Scientist: The target is 7,8-dihydroneopterin aldolase from Gammaproteobacteria: MDKVFIKGLEVDAVIGVYDWEKQVRQPLVFDLEMAWNIRVAAQTDDLMHALNYQAVAEFVERFVREQHFQLLESLLDRLADSLMQEFGMPWLSIQVEKPAVVPQARAVGLRIERGDEF

The starting minibinder is: SRAQRRKLREIIEIFRNLLRYRSRQIAAIEESGDTSPRARRKLARYREQFEETAEIGARLIREVLAE

This is the structural model for those sequences.
């Protein structure tokens, strides 16, 4: 299945279990891959048949900014459900990185996959 | 106290990492030479986040020292 992707989407979020995390916005970096049949848009050169990746990015930004999560697991699980419901892609992969919580690491993160690629 | 010193080290190190990340965000735009309205808004946002992060870190340090 063809895929549309967004890489390196930076969103500032309140996230984590520690008291200091609840008081600061942390950068999160998202990478998304979304199954989407691109053939009709390619054949017609018509934006209405394409997955609107700008709208997807804006949706992710709003979703993350409007909600506070303690766990990346909860954030990704609910974000994936909301994206699939709003945009209708049959399959989605989301990776998120949280760059500062483990001082000796560049980042920690989570990657999930939802739906049926075929 | 030992607990206090450990807590201070953790806050300082984590906020140092956050501020380093914010600095790289700012530097990437400045080094790109992009002066478009979009780039200027992003730069302003990153600078605001840097300042806010620094203020919060300083406040948390003061709170631990007052314990």
């Amino acid at each position: 299945m063809d895929k549309v992707f967004i890489k390196g989407l930076e969103v500032d979020a309140v996230i984590g279990v520690y008291d200091w995390e609840k008081q600061v916005r942390q950068p999160l970096v998202f990478d998304l891959e979304m199954a989407w049949n691109i053939r009709v848009a390619a054949q017609t050169d018509d934006l209405m048949h394409a997955l609107n990746y700008q709208a997807v990015a804006e949706f992710v930004e709003r979703f993350v900014r409007e909600q506070h999560f303690q766990l990346l697991e909860s954030l990704l699980d609910r974000l994936a459900d909301s994206l699939m419901q709003e945009f209708g892609m049959p399959w989605l992969s989301i990776q998120v990185e949280k760059p500062a919580v483990v001082p000796q690491a560049r980042a920690v993160g989570l990657r999930i996959e939802r739906g049926d690629e075929f | 106290s030992r607990a206090q010193r450990r807590k201070l080290r953790e806050i300082i190190e984590i906020f140092r990492n956050l501020l380093r990340y914010r600095s790289r965000q700012i530097a990437a735009i400045e080094e790109s030479g992009d002066t478009s309205p979009r780039a200027r808004r992003k730069l302003a946002r990153y600078r605001e986040q840097f300042e806010e992060t620094a203020e919060i870190g300083a406040r948390l340090i003061r709170e631990v020292l007052a314990e």

Colleague: All structures and binding outcomes here are computed predictions, not assay measurements.

Scientist: What does R45W, in the binder's second helix, do?

Colleague: Predicted binding is about the same, so the parent sequence stays. Arginine forms a salt bridge with target D12 but sits near the like charge of target R65. Tryptophan hydrogen-bonds to D12 and rests against target R25, so the gains and losses may cancel.

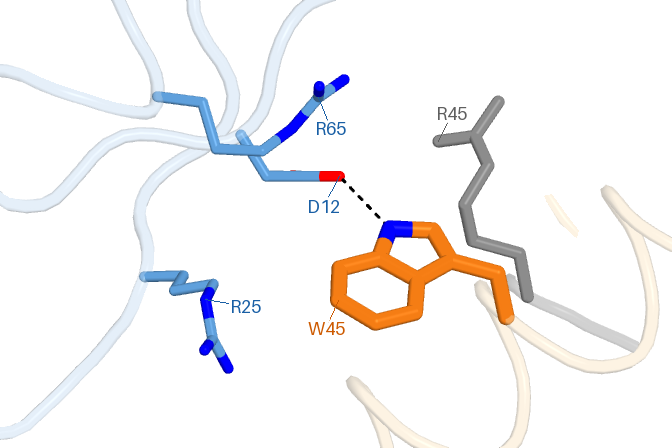
R45W, with the old side chain gray, the new one orange, and target D12, R25 and R65 blue. The close-ups each come from a single predicted structure, whose polar contacts are dashed; the text follows the consensus of the predictions, so the two can differ.

Scientist: And Y21V, in the first helix?

Colleague: It ranks about level and is not kept. Valine touches target P27 and P99, as tyrosine does, and binder L18 gains contact with target W20. An aromatic ring seems unnecessary for reaching these prolines.

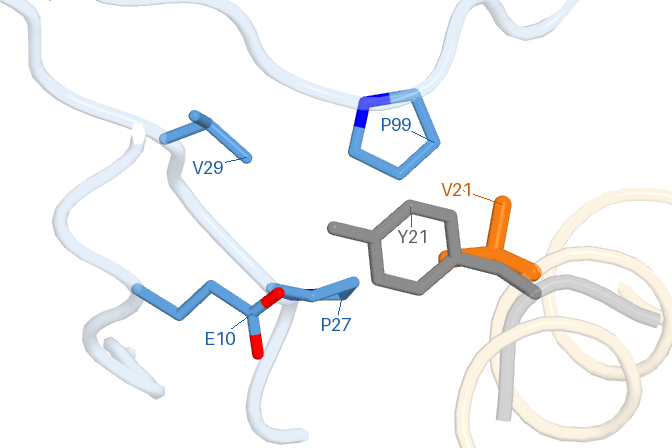
Y21V beside target E10, P27, V29 and P99.

Scientist: What about Y21M at the same position?

Colleague: That mutant is predicted to bind more weakly, so tyrosine stays. It has no reliable placement on the target, leaving the fate of the proline contacts unknown. Since valine is tolerated, losing the ring is unlikely to be the whole reason.

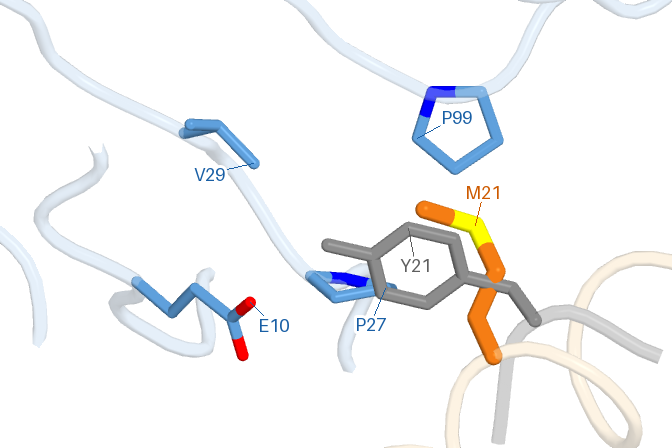
Y21M with target E10, P27, V29 and P99.

Scientist: How does R22P fare, one residue along?

Colleague: It ranks worse and is dropped. Arginine pairs with target D12, hydrogen-bonds to the backbone of target R25 and touches target P27. The mutant's binding geometry is uncertain, but proline lacks a backbone amide hydrogen and may disturb the first helix.

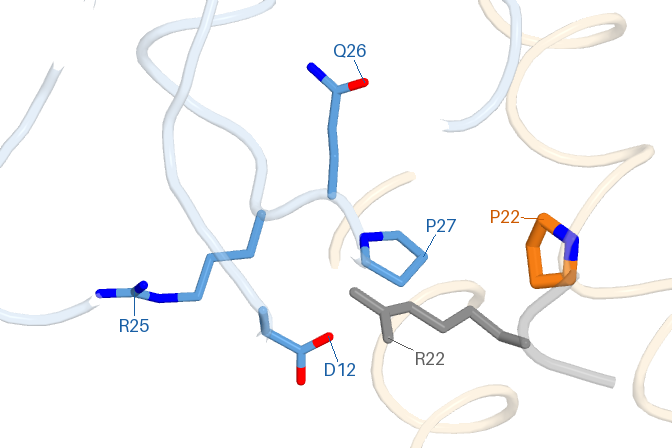
R22P near target D12, R25, Q26 and P27.

Scientist: And R22W?

Colleague: Predicted binding is far stronger, and this becomes the parent sequence. Tryptophan gives up arginine's salt bridge and hydrogen bond but stays against target P27, where a broad aromatic face plausibly suits the proline ring. Elsewhere, binder I11 reaches target W20, binder N17 hydrogen-bonds to the backbone of target V101, and binder R45 forms a salt bridge with target E10. Binder Q25 loses its bond to that glutamate, and binder I56 leaves target V24.

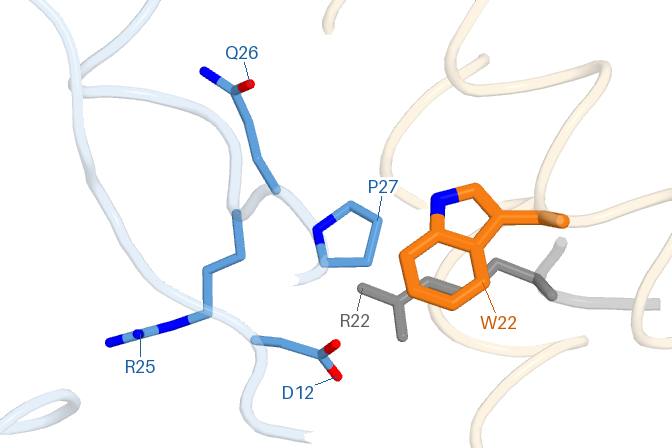
R22W near target D12, R25, Q26 and P27.

Scientist: What happens with F15W and N17W in the first helix, plus R59N in the second?

Colleague: The mutant ranks far worse and is set aside. In the parent sequence, F15 meets target W20 and V24, N17 bonds to target V101 and touches P103, and R59 hydrogen-bonds to target Q23. No dependable complex emerges, and the drop cannot be assigned to one mutation.

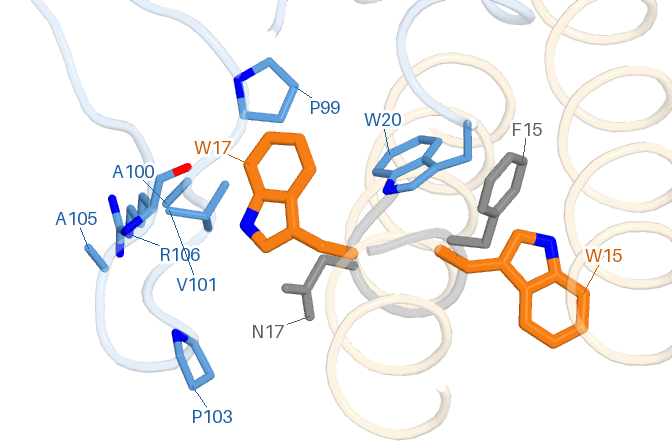
N17W and F15W with target residues including W20, V101 and P103.

Scientist: What does Q25K do in the first helix?

Colleague: Predicted binding is weaker, so glutamine remains, although it has no steady target contact. Lysine gains a salt bridge with target E10, but binder N17 loses its hydrogen bond to target V101. The new charge pair may not repay that loss.

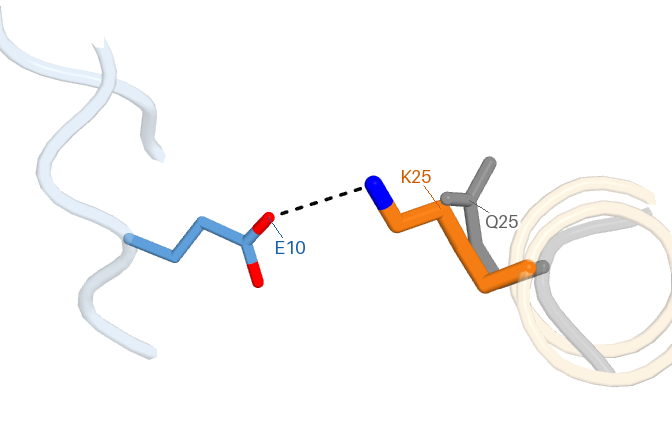
Q25K beside target E10.

Scientist: And A3R, near the binder's N-terminus?

Colleague: The ranking is essentially unchanged, and alanine stays. Neither side chain makes lasting contact with the target, which probably explains the indifference.

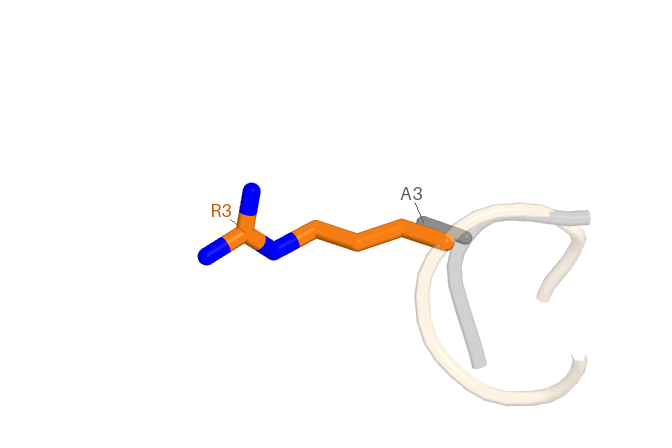
A3R, with no target residue close enough to draw.

Scientist: How about N17L, midway along the first helix?

Colleague: It is predicted to bind more weakly and is not kept. Leucine still touches target P103, but its side chain cannot hydrogen-bond to the backbone of target V101. Binder I11 also loses target W20. This suggests that asparagine's polar amide offers something nonpolar contact does not replace.

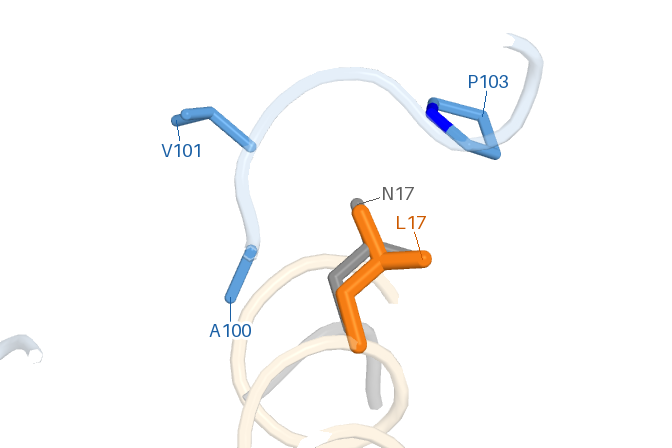
N17L with target A100, V101 and P103.

Scientist: What comes of combining I11A, F15D and R59L across both helices?

Colleague: Predicted binding is far weaker, so none is retained. The original residues contact target W20, V24 and Q23, while the mutant cannot be placed with confidence. Shrinking I11, putting a charge near hydrophobic target residues and removing R59's hydrogen-bonding group could each contribute.

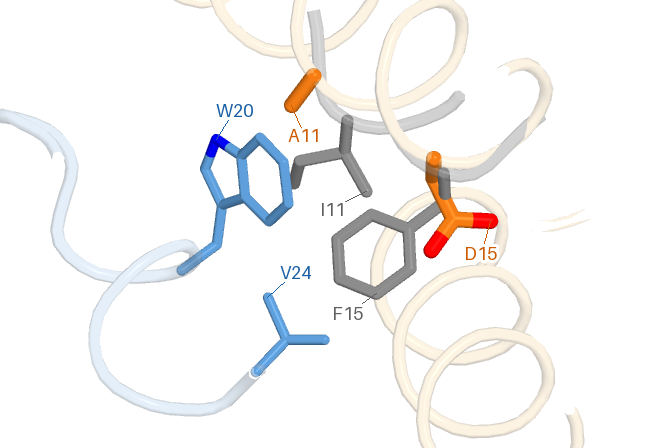
F15D and I11A beside target W20 and V24.

Scientist: And I14F and R20L in the first helix, with T53S in the second?

Colleague: This mutant is predicted to bind far more tightly, and all three mutations join the parent sequence. Isoleucine touches only target W20, whereas phenylalanine spans W20, E21, V24 and Q26. The other two mutations remove glancing contacts with target P103 and V24, respectively. Binder I56 regains target V24 and binder L60 reaches target Q23, while binder L18 leaves target Q26. The ring's wider coverage is a plausible explanation, but no mutant isolates it.

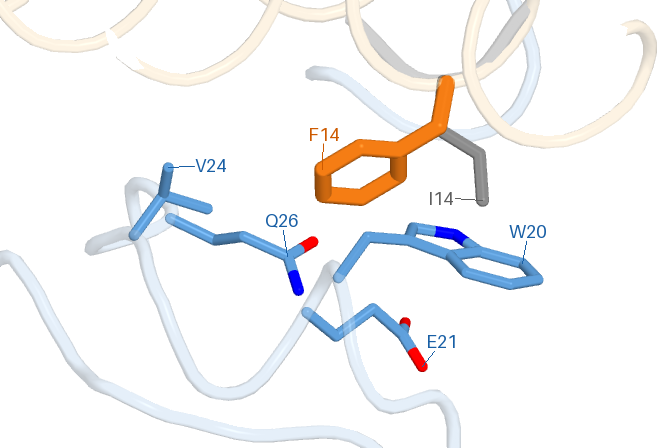
I14F among target W20, E21, V24 and Q26.

Scientist: What about reversing a charge in the first helix with E13R?

Colleague: Predicted binding hardly differs, and the parent sequence stands. Neither glutamate nor arginine engages the target steadily, so the sign of this charge seems to matter little.

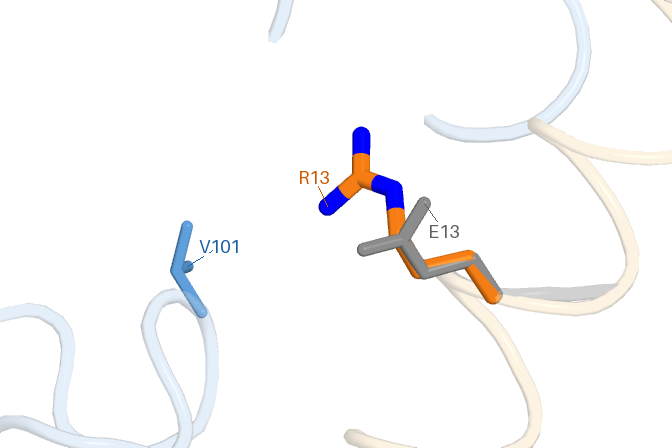
E13R with target V101.

Scientist: How does F14Y fare alongside I56H and R59H in the second helix?

Colleague: The mutant ranks far worse and is discarded. It adds a hydroxyl to the ring lying against target W20 and V24, and replaces binder I56's contacts with target Q23 and V24 and binder R59's bond to Q23 with histidines. Extra polarity at 14 or 56 may be unwelcome, but the modelled complex is too uncertain to tell.

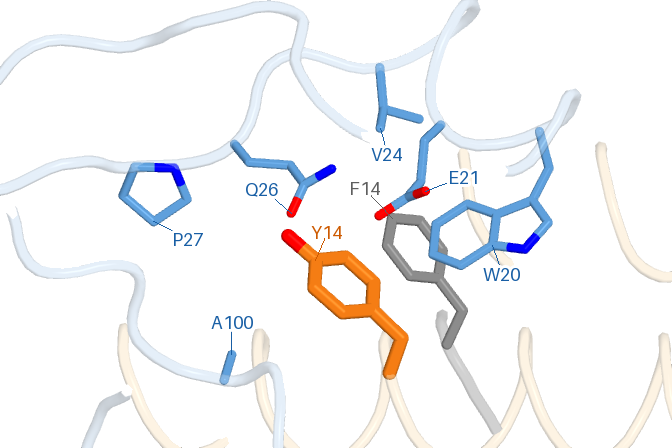
F14Y with target residues including W20, E21, V24 and Q26.

Scientist: And F14W and L18F in the first helix, with Q49A in the second?

Colleague: Predicted binding is much weaker, so the parent sequence holds. Tryptophan keeps phenylalanine's partners and adds target Y18 and V101. Binder residue 18 moves from target V24 to Q26, P27 and P99, and binder F15 and N17 gain packing too. However, alanine loses target D12, binder Y21 loses target A100, and binder I56 and L60 both leave target Q23. Larger rings on the first helix might lift the second away, though Q49A could also be responsible.

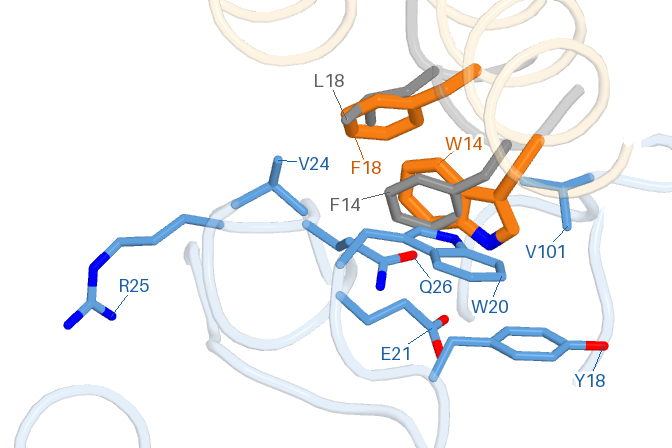
F14W and L18F with target residues including Y18, W20, V24, Q26 and V101.

Scientist: What does W22N do?

Colleague: It ranks worse, and tryptophan stays. Asparagine loses the contact with target P27, and binder L18 shifts from target V24 to Q26. Binder F15 gains target W20 and binder Y21 bonds to target E10, apparently without compensating. That fits a preference for a broad surface against the proline.

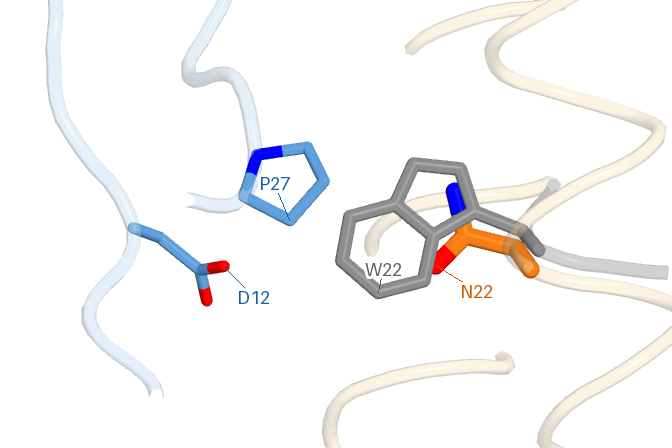
W22N beside target D12 and P27.

Scientist: What about the binder's E10I and F15W in the first helix, with I56V in the second?

Colleague: The combination is predicted to bind far more weakly and is dropped. Binder residue 10 still meets target W20, and residue 56 still meets target Q23 and V24. Tryptophan at 15 loses phenylalanine's contact with V24. It may fit poorly, but its effect cannot be separated from the others.

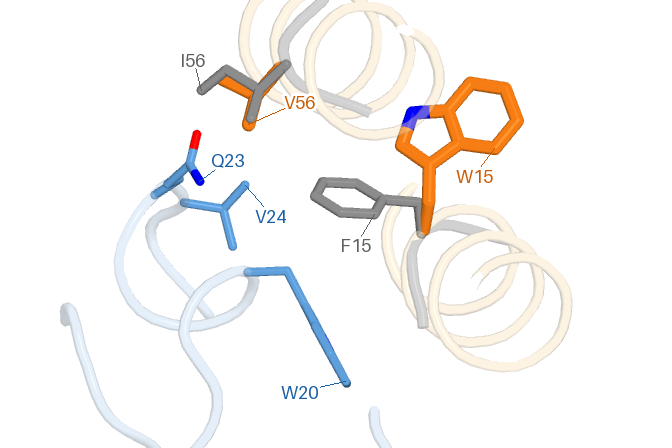
I56V and F15W near target W20, Q23 and V24.

Scientist: And L60M, late in the second helix?

Colleague: It ranks about the same, so leucine remains. Methionine keeps the contacts with target W20 and Q23. Binder F15 gains W20 while binder R59 loses its hydrogen bond to Q23, perhaps an even exchange.

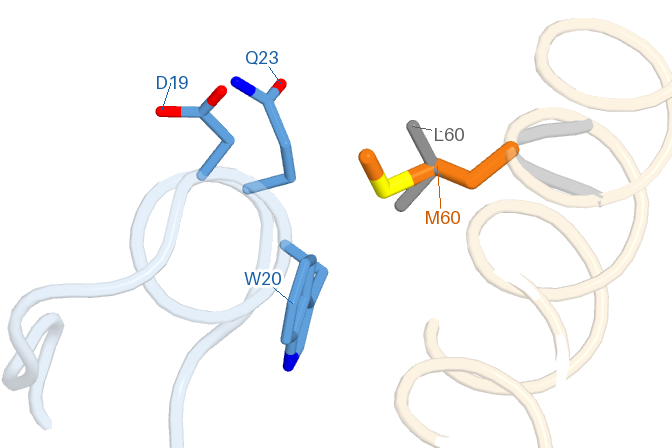
L60M with target D19, W20 and Q23.

Scientist: How do E10K, F15M and R24K do together in the binder's first helix?

Colleague: Predicted binding is comparable, and they are not carried forward. Lysine at 10 lies against target W20 as glutamate does, methionine preserves the contact with target V24, and binder position 24 still has no steady partner. Binder W22 adds contact with target D12. Position 10 may contribute through its carbon chain more than its charge.

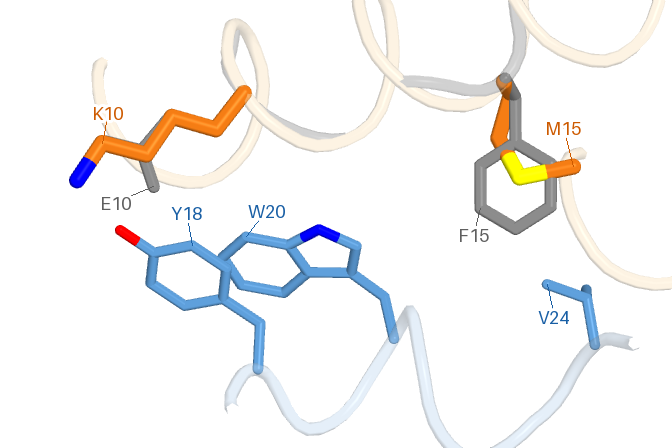
E10K and F15M beside target Y18, W20 and V24.

Scientist: And the binder's R24V alone?

Colleague: That ranks worse, so arginine stays. Neither residue has a persistent target contact, so the contacts do not explain it. Valine's lower helix propensity is one possibility, consistent with lysine being tolerated in the previous mutant.

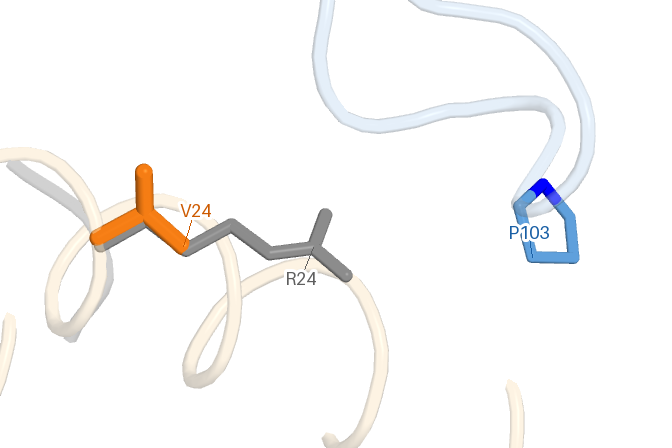
R24V with target P103.

Scientist: Which design ranks best overall?

Colleague: The one carrying I14F, R20L, R22W and T53S. It is predicted to bind far more tightly than the start, with a confidently modelled interface: SRAQRRKLREIIEFFRNLLLYWSRQIAAIEESGDTSPRARRKLARYREQFEESAEIGARLIREVLAE

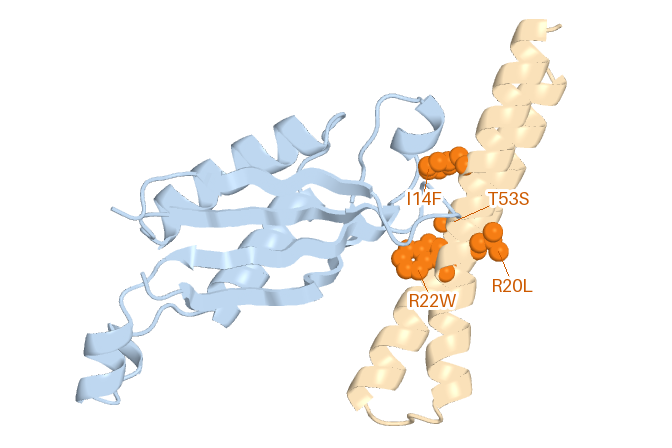
The final complex, with the target pale blue, the binder pale orange and side chains that differ from the start as orange spheres.

Scientist: So what does this target want from a binder?

Colleague: The predictions favor nonpolar cover over two target patches. Around target W20 and V24, the binder supplies F14, supported by I11, F15, L18, I56 and L60, with methionine tolerated at 15 and 60. Around target P27 and P99, it supplies tyrosine or valine at 21 and tryptophan at 22, the clearest single gain. Among polar contacts, binder N17's bond to the backbone of target V101 has the best support. Binder R45, Y46 and Q49 meet the target's acidic E10 and D12 patch, and binder R59 bonds to target Q23, though 45 need not be charged.

The predictions argue against proline or asparagine at binder position 22, methionine at 21, leucine at 17, lysine at 25 and valine at 24. Larger or more polar side chains at 14 and 15 also look risky, though that evidence comes only from combined mutations. Added contacts alone do not ensure stronger predicted binding, so each is best weighed against what it displaces across both helices.